Target: four helix bundle protein from the Terrabacteria group (the sequence may be one domain of it).

Target sequence: MSDYRTLDVWQLSHATRLEIYRLTASYPSSEQFGLISQTRRAASSITSNVAEGAGRGSRREYGRFLSYAIGSANETEDHLLLARDLGYLQPDTWRSITERLERIRSMLIRLRSYLLSAPNDAYPTTGNG

Starting minibinder: QFNPSFIRRLAEDFYLYFEKRGSGLSIEELVEIFLDDFFSGDSENKEERYESIKRILEEIRREYNS

Predicted structure:
């Protein structure tokens, strides 16, 4: 029932993992089960944790998955830094995608702040909607 | 198409965040912040989304003041 896909953070994360699949396809084939696989997995984990959290019925659980997504964004950035330093990514490309990851992280942190500011863990079950 | 259940719950947490801090923001100001936080990169249906979020936040405010 949740349509988390309308959120900026999901859309930007999804676009970012698509770009990462494109960029890592140009890495040396020796990286297939190393940096290619690891970077793609970390980037996909951002998006999947946002999706997983959106399905939870408790604010703490949702916040926990957002914390996982934040961690995955950091891991993705770390892999991309290594890729830049190894010469797999041009500096301008690295900078552009890193700026997108920082935006994603900021959005995740804000979303988590709103969720965790509420006094109750469970979402209200009653409403005159 | 909006999913009212998910967006409504998010709007509630958002509203409580600012209410707890005594922000004094108008509904219109809150809608702008909400859209900027969650929907700024989506230009499609922007006016429809604004009106939908405004209605939701107005409903939430009424519920919290009752």
């Amino acid at each position: 029932m949740s349509d988390y896909r309308t959120l900026d953070v999901w859309q930007l994360s999804h676009a970012t993992r698509l770009e990462i699949y494109r960029l890592t396809a140009s890495y040396p084939s020796s990286e297939q089960f190393g940096l290619i696989s690891q970077t793609r997995r970390a980037a996909s984990s951002i998006t999947s944790n946002v999706a997983e959290g959106a399905g939870r019925g408790s604010r703490r659980e949702y916040g926990r998955f957002l914390s996982y997504a934040i961690g995955s964004a950091n891991e993705t950035e770390d892999h991309l830094l290594l890729a830049r330093d190894l010469g797999y990514l041009q500096p301008d490309t690295w900078r552009s995608i890193t700026e997108r990851l920082e935006r994603i992280r900021s959005m995740l942190i804000r979303l988590r702040s709103y969720l965790l500011s509420a006094p109750n863990d469970a979402y209200p079950t009653t409403g005159n909607g | 198409q909006f999913n009212p259940s998910f967006i409504r719950r998010l709007a509630e947490d958002f509203y409580l965040y600012f209410e707890k801090r005594g922000s004094g923001l108008s509904i219109e100001e809150l809608v702008e912040i909400f859209l900027d936080d969650f929907f700024s990169g989506d230009s499609e249906n922007k006016e429809e989304r604004y009106e939908s979020i405004k209605r939701i936040l107005e409903e939430i405010r009424r519920e919290y003041n009752s």

Every structure and outcome below is a model's prediction, and none has been checked by experiment.

## Mutant 1

Q: The starting binder, our first incumbent, has no reliable position on the target, so its contacts are unknown. What does N3Q+S5A+F6V do at the start of its first helix?

A: It is predicted to be harmful. The mutant finds no dependable pose either, leaving no contacts to explain why.

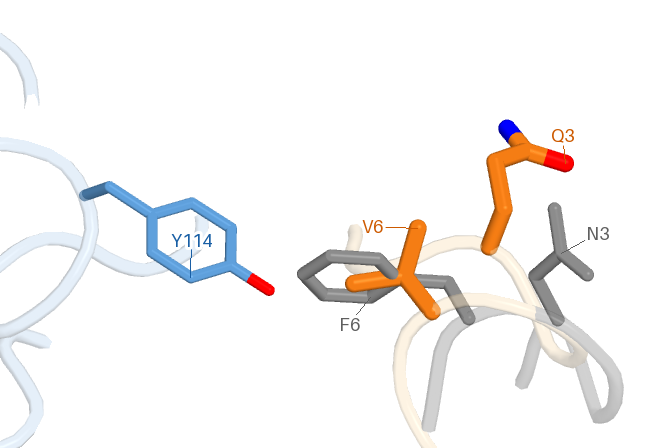
F6V and N3Q near target Y114, with the old binder laid onto the new pose, old side chains gray, new ones orange and target residues blue. These views use one predicted model apiece and draw its polar contacts as dashes; the description keeps to bonds found in a majority of the models.

## Mutant 2

Q: How does D13F+F14Y+F18Y fare, adding one ring and two hydroxyls to helix 1?

A: The combination is predicted to be harmful. Docking stays uncertain, and no single change can be blamed.

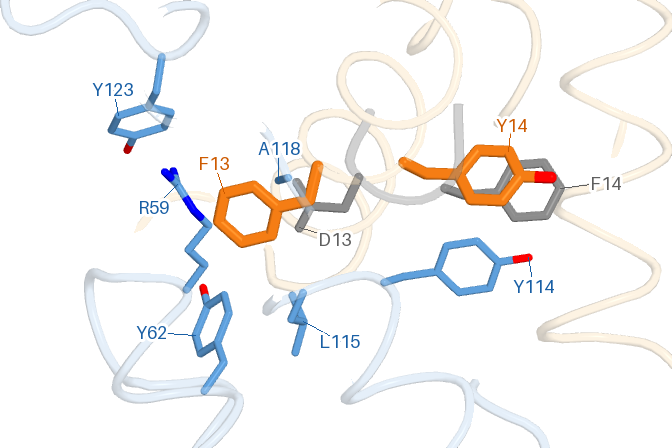
D13F and F14Y with target R59, Y62, Y114 and L115.

## Mutant 3

Q: In helix 2, what follows from I33F+F38Q, which adds one aromatic ring and removes another?

A: A harmful effect is predicted. Glutamine may be a poor substitute for a hydrophobic side chain, but without a trustworthy pose that is a guess.

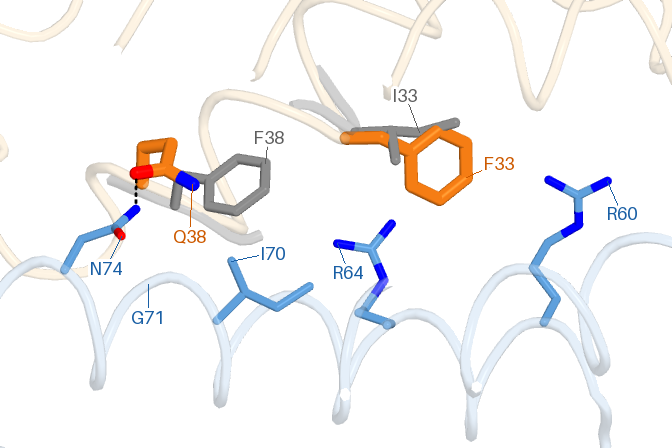
F38Q and I33F with target R60, R64, I70 and N74, the old binder laid onto the new pose.

## Mutant 4

Q: D37L trades an acid in helix 2 for a hydrophobic side chain of similar size. What happens?

A: The trade is predicted to be harmful. The aspartate may be useful, though neither design docks clearly enough to show how.

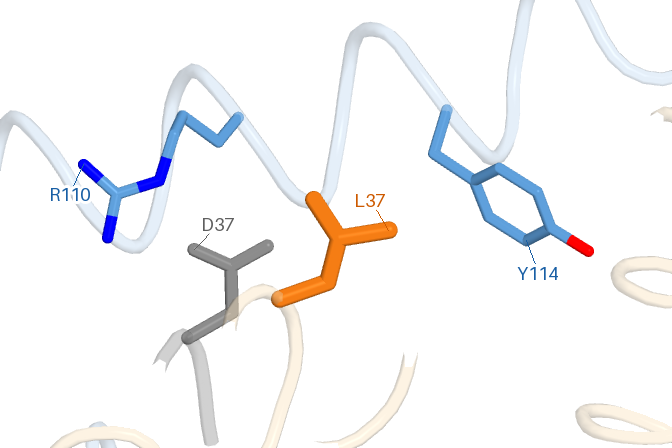
D37L with target R110 and Y114.

## Mutant 5

Q: What about Y17R, which replaces a ring in helix 1 with a flexible, positive side chain?

A: This change is predicted to be harmful. The pose remains unresolved, so lost aromatic packing is only a possible cause.

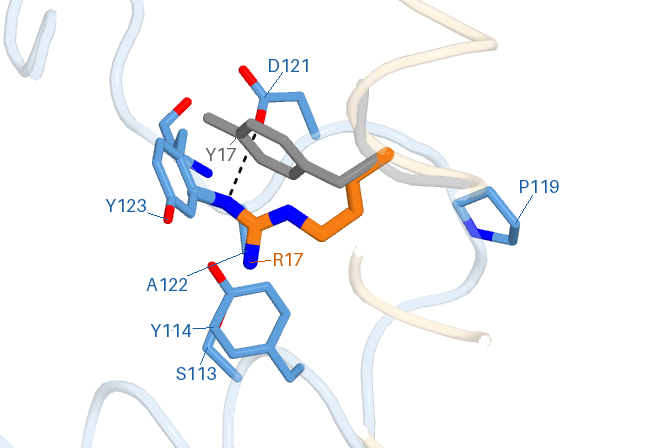
Y17R with target S113, Y114 and P119, the old binder laid onto the new pose.

## Mutant 6

Q: F6Y+D37W enlarges one side chain in each of the first two helices. How does it compare?

A: The pair is predicted to be harmful, again without a credible pose. Both replacements of binder D37 have now lost, although this one is entangled with F6Y.

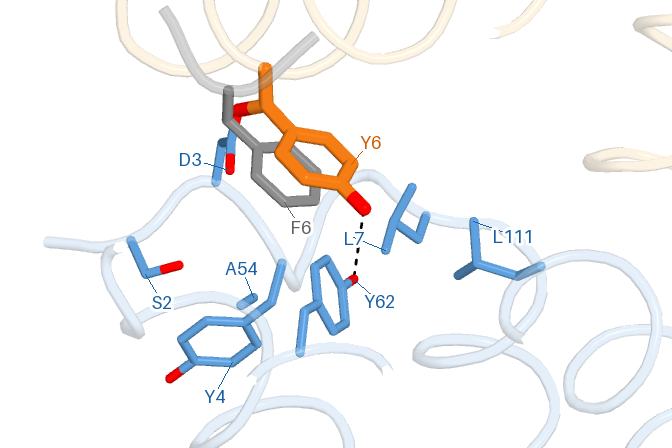
F6Y with target D3, Y4, L7, A54 and Y62.

## Mutant 7

Q: What does D13F do alone?

A: It is predicted to be harmless but no help, and docking is still unsettled. Mutant 2's loss therefore probably involves one or both of its tyrosines.

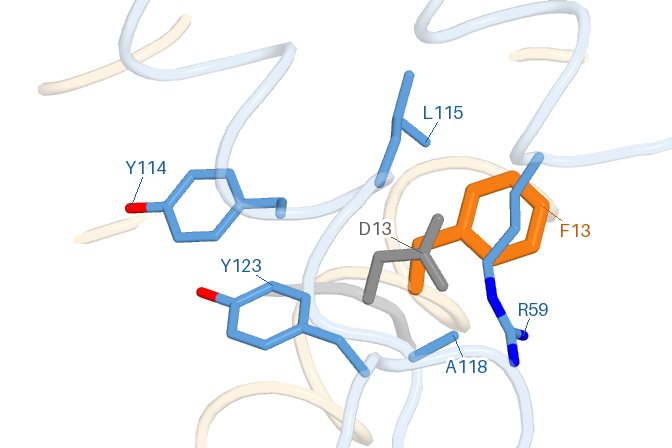
D13F with target R59, Y114 and L115.

## Mutant 8

Q: D13A shrinks the same aspartate to a methyl group. What is the result?

A: The change is predicted to be helpful, and this mutant becomes the incumbent. A well-defined pose appears, with binder A13 against target R59 and L115. Alanine favors helices and probably lets this one approach closely without burying a charge.

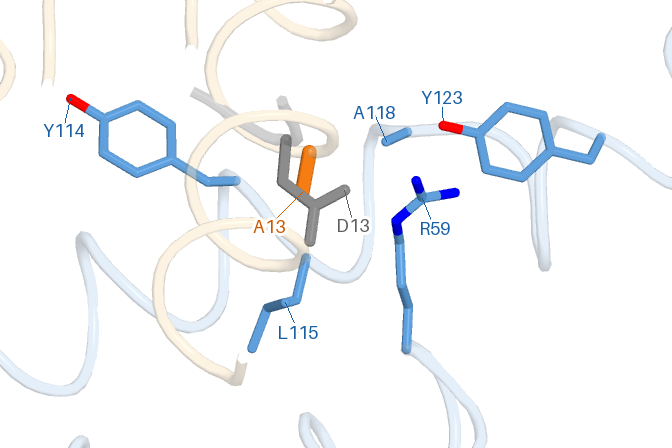
D13A with target R59, Y114 and L115.

## Mutant 9

Q: Binder I7 touches target D3 and shares a backbone hydrogen bond with it, while binder L10 rests on target L111. What does I7W+L10A do?

A: It is predicted to be harmful, and the pose becomes unreliable. Tryptophan may crowd the interface or alanine may leave a hydrophobic gap; the two cannot be separated here.

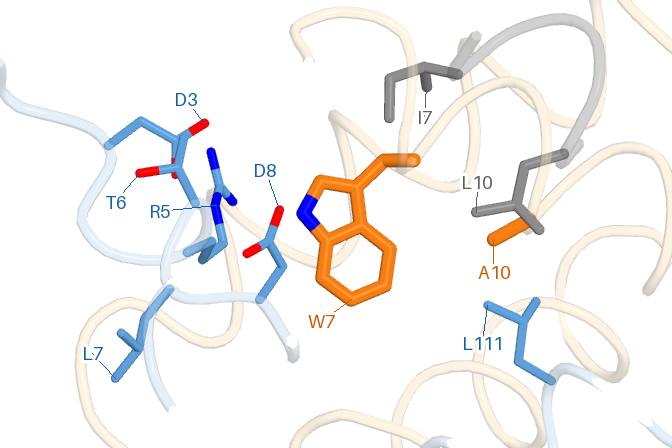
I7W and L10A with target D3, L7 and L111.

## Mutant 10

Q: Binder A13 lies against target R59 and L115. How does A13K fare?

A: Lysine is predicted to be harmful, with no clear docking left. It is probably too long for the spot, and its positive charge may repel the target's arginine.

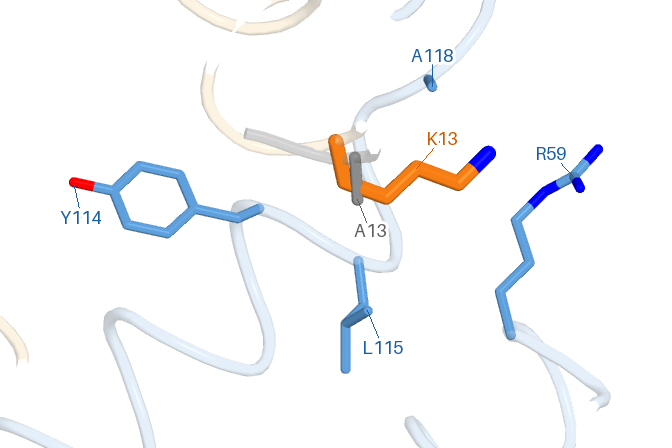
A13K with target R59 and L115.

## Mutant 11

Q: Binder K20 hydrogen-bonds to the backbone of target S117. Binder F38 contacts target L7, L111 and Y114, and both it and binder G41 use their backbones to hydrogen-bond with target D8. What comes of K20E+F38M+G41L?

A: Together they are predicted to be helpful, and all three carry forward. M38 keeps the phenylalanine's contacts, L41 retains its bond and adds packing against target D8, and E20 merely grazes target S117. Elsewhere, binder L10 moves from target L111 to Y62, and binder I7 loses its bond to target D3. The loop's extra packing may contribute, but no change is isolated.

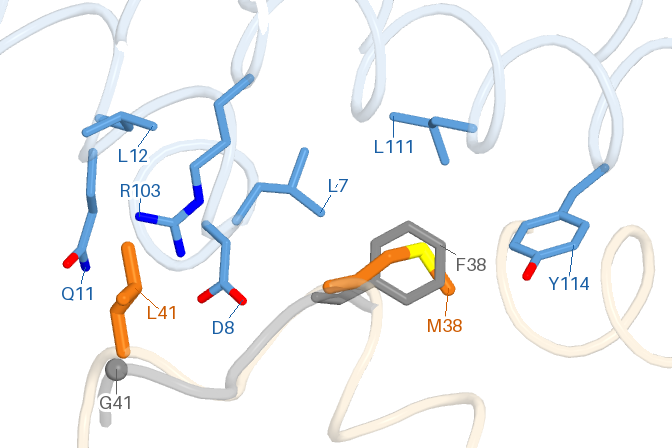
F38M and G41L with target L7, D8, L111 and Y114.

## Mutant 12

Q: Binder R9 hydrogen-bonds to the backbone of target R56. What does R9F do?

A: The prediction is that it is helpful, making this the incumbent. F9 lies against target S58, R59 and L115. Binder N3 gains a hydrogen bond to the backbone of target M1, while binder L10 leaves target Y62. The ring's broad contact probably outweighs the lost bond, and removing a positive charge near target R59 may also help.

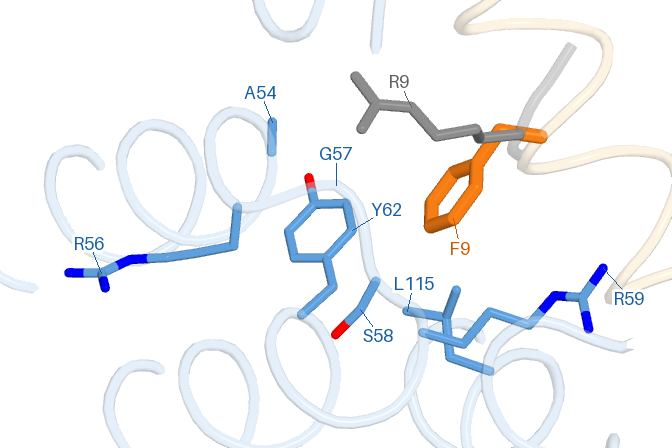
R9F with target R56, S58, R59 and L115.

## Mutant 13

Q: Binder L16 only brushes target R59, and binder F18 leans on target Y114. How does L16D+F18Y compare?

A: This pair is predicted to be helpful and joins the incumbent. D16 forms a salt bridge with target R59, while Y18 keeps the contact with target Y114. The new charge pairing is the likelier cause, though neither change is tried alone.

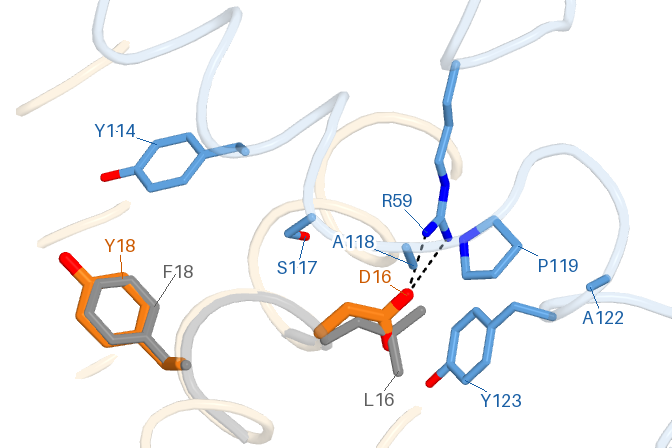
L16D and F18Y with target R59, Y114 and S117.

## Mutant 14

Q: Binder E12 makes glancing contact with target R59. What happens when E12Q removes its charge?

A: The change is predicted to be harmless, with no gain, so E12 stays. Q12 has no lasting contact with the target. Unlike binder D16, the glutamate forms no salt bridge, so there is probably little to lose.

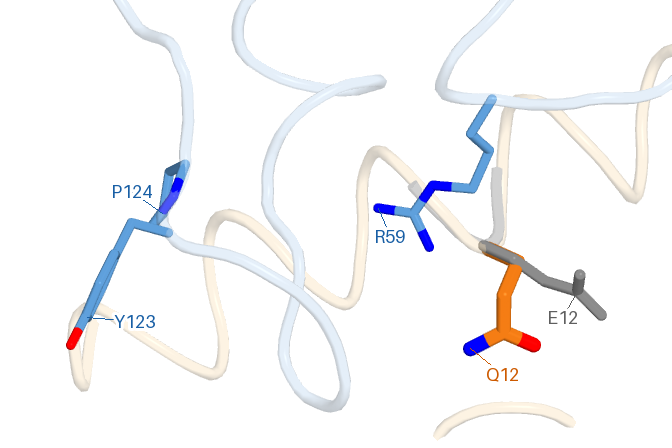
E12Q with target R59, Y123 and P124.

## Mutant 15

Q: Binder E20 skims target S117 and A118. What is the effect of E20M?

A: Methionine is predicted to be neutral, and the incumbent stands. M20 makes only faint contact with target A118 and N120, suggesting that this position is too peripheral for the swap to matter.

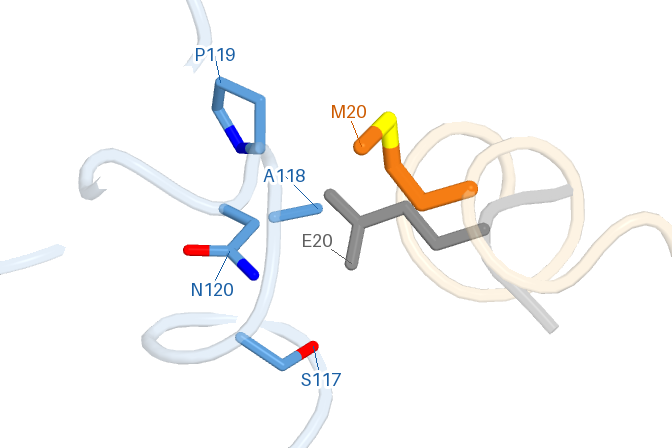
E20M with target S117, A118 and N120.

## Mutant 16

Q: Binder F6 sits among target D3, Y4, L7, A54 and Y62. What does F6G do?

A: Removing the ring is predicted to be harmful. G6 scarcely reaches target D3, and the binder shifts, bringing its F9 onto target Y62 and its L10 onto target L7 and Y62. These contacts apparently cannot replace the ring, and glycine may also loosen the helix. The earlier losses with valine and tyrosine fit a preference for phenylalanine, though both came with other changes.

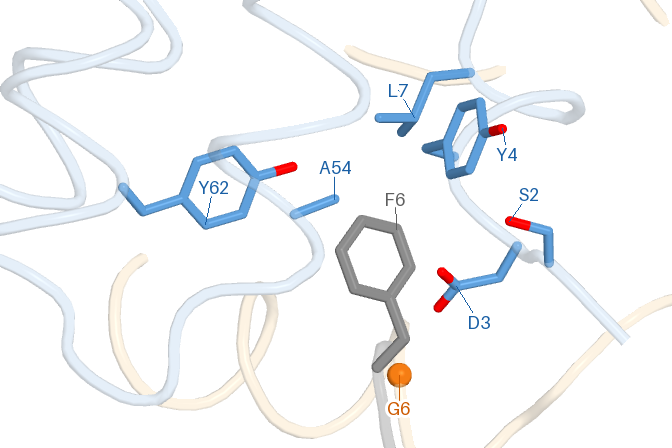
F6G with target D3, Y4, L7, A54 and Y62.

## Mutant 17

Q: Binder A13 still contacts target R59 and L115. How does the larger, uncharged side chain of A13L fare?

A: It is predicted to be very harmful, and the defined pose disappears. Space seems tight here: aspartate, phenylalanine, lysine and leucine all leave docking uncertain. Size alone, however, does not explain why leucine costs so much.

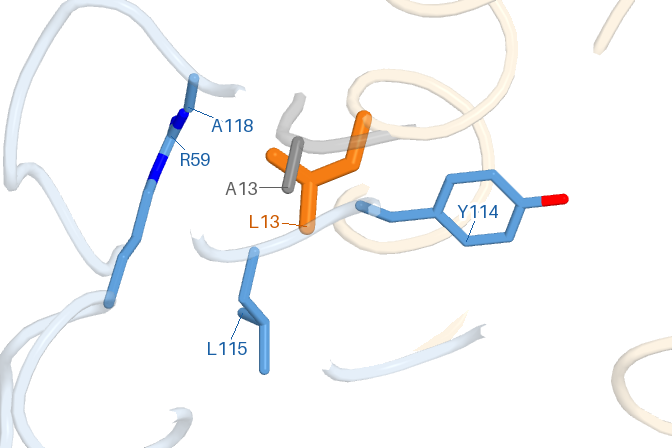
A13L with target R59, Y114 and L115.

## Mutant 18

Q: Binder F14 and M38 both press on target Y114. M38 also touches target L7 and shares a backbone-to-backbone hydrogen bond with target D8. What follows from F14I+M38Y?

A: A strongly harmful effect is predicted. Yet both positions keep their contacts, and Y38 adds packing on target L111 and a hydrogen bond to its backbone. Only binder D37's packing on target R110 is lost, so the contacts do not explain so large a drop. Isoleucine may fit less well than the ring, or tyrosine may be too bulky.

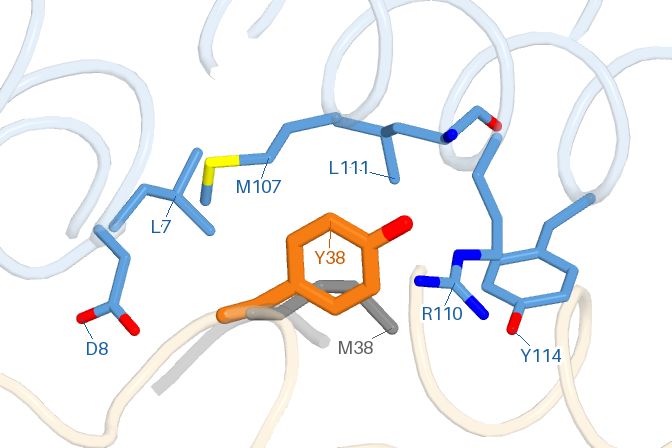
M38Y with target L7, D8, R110, L111 and Y114.

## What the target wants

The best design is mutant 13, carrying R9F+D13A+L16D+F18Y+K20E+F38M+G41L. It is predicted to be far better than the start and has a well-defined modelled interface.

Final sequence: QFNPSFIRFLAEAFYDYYEERGSGLSIEELVEIFLDDMFSLDSENKEERYESIKRILEEIRREYNS

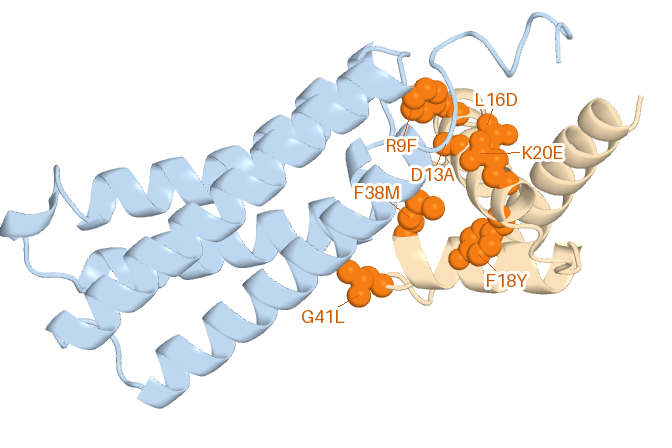
The final complex, with the target pale blue, the binder pale orange and side chains that differ from the start as orange spheres.

Along the binder's first helix, the predictions favor phenylalanine at 6, filling the patch formed by target D3, Y4, L7, A54 and Y62. Around target R59 they favor a ring at binder position 9 and a small alanine at 13, both also touching target L115, and probably an acid at 16 for the salt bridge.

Target Y114 is a second hub, contacted by binder F14, Y17, Y18, D37 and M38. The predictions support aromatics at the first three positions and methionine or phenylalanine at 38, though only 17 is probed alone. Binder D37 forms a salt bridge with target R110 and a hydrogen bond with target Y114, which may explain its poorly tolerated replacements. Binder residues 38 to 41 hold target D8, largely through backbone hydrogen bonds, while binder F39 covers target T6 and L7.

Binder positions 12 and 20 tolerate the swaps tried. The predictions argue against enlarging A13, stripping the ring from F6 or Y17, making D37 hydrophobic, or assuming that additional contacts make a better design.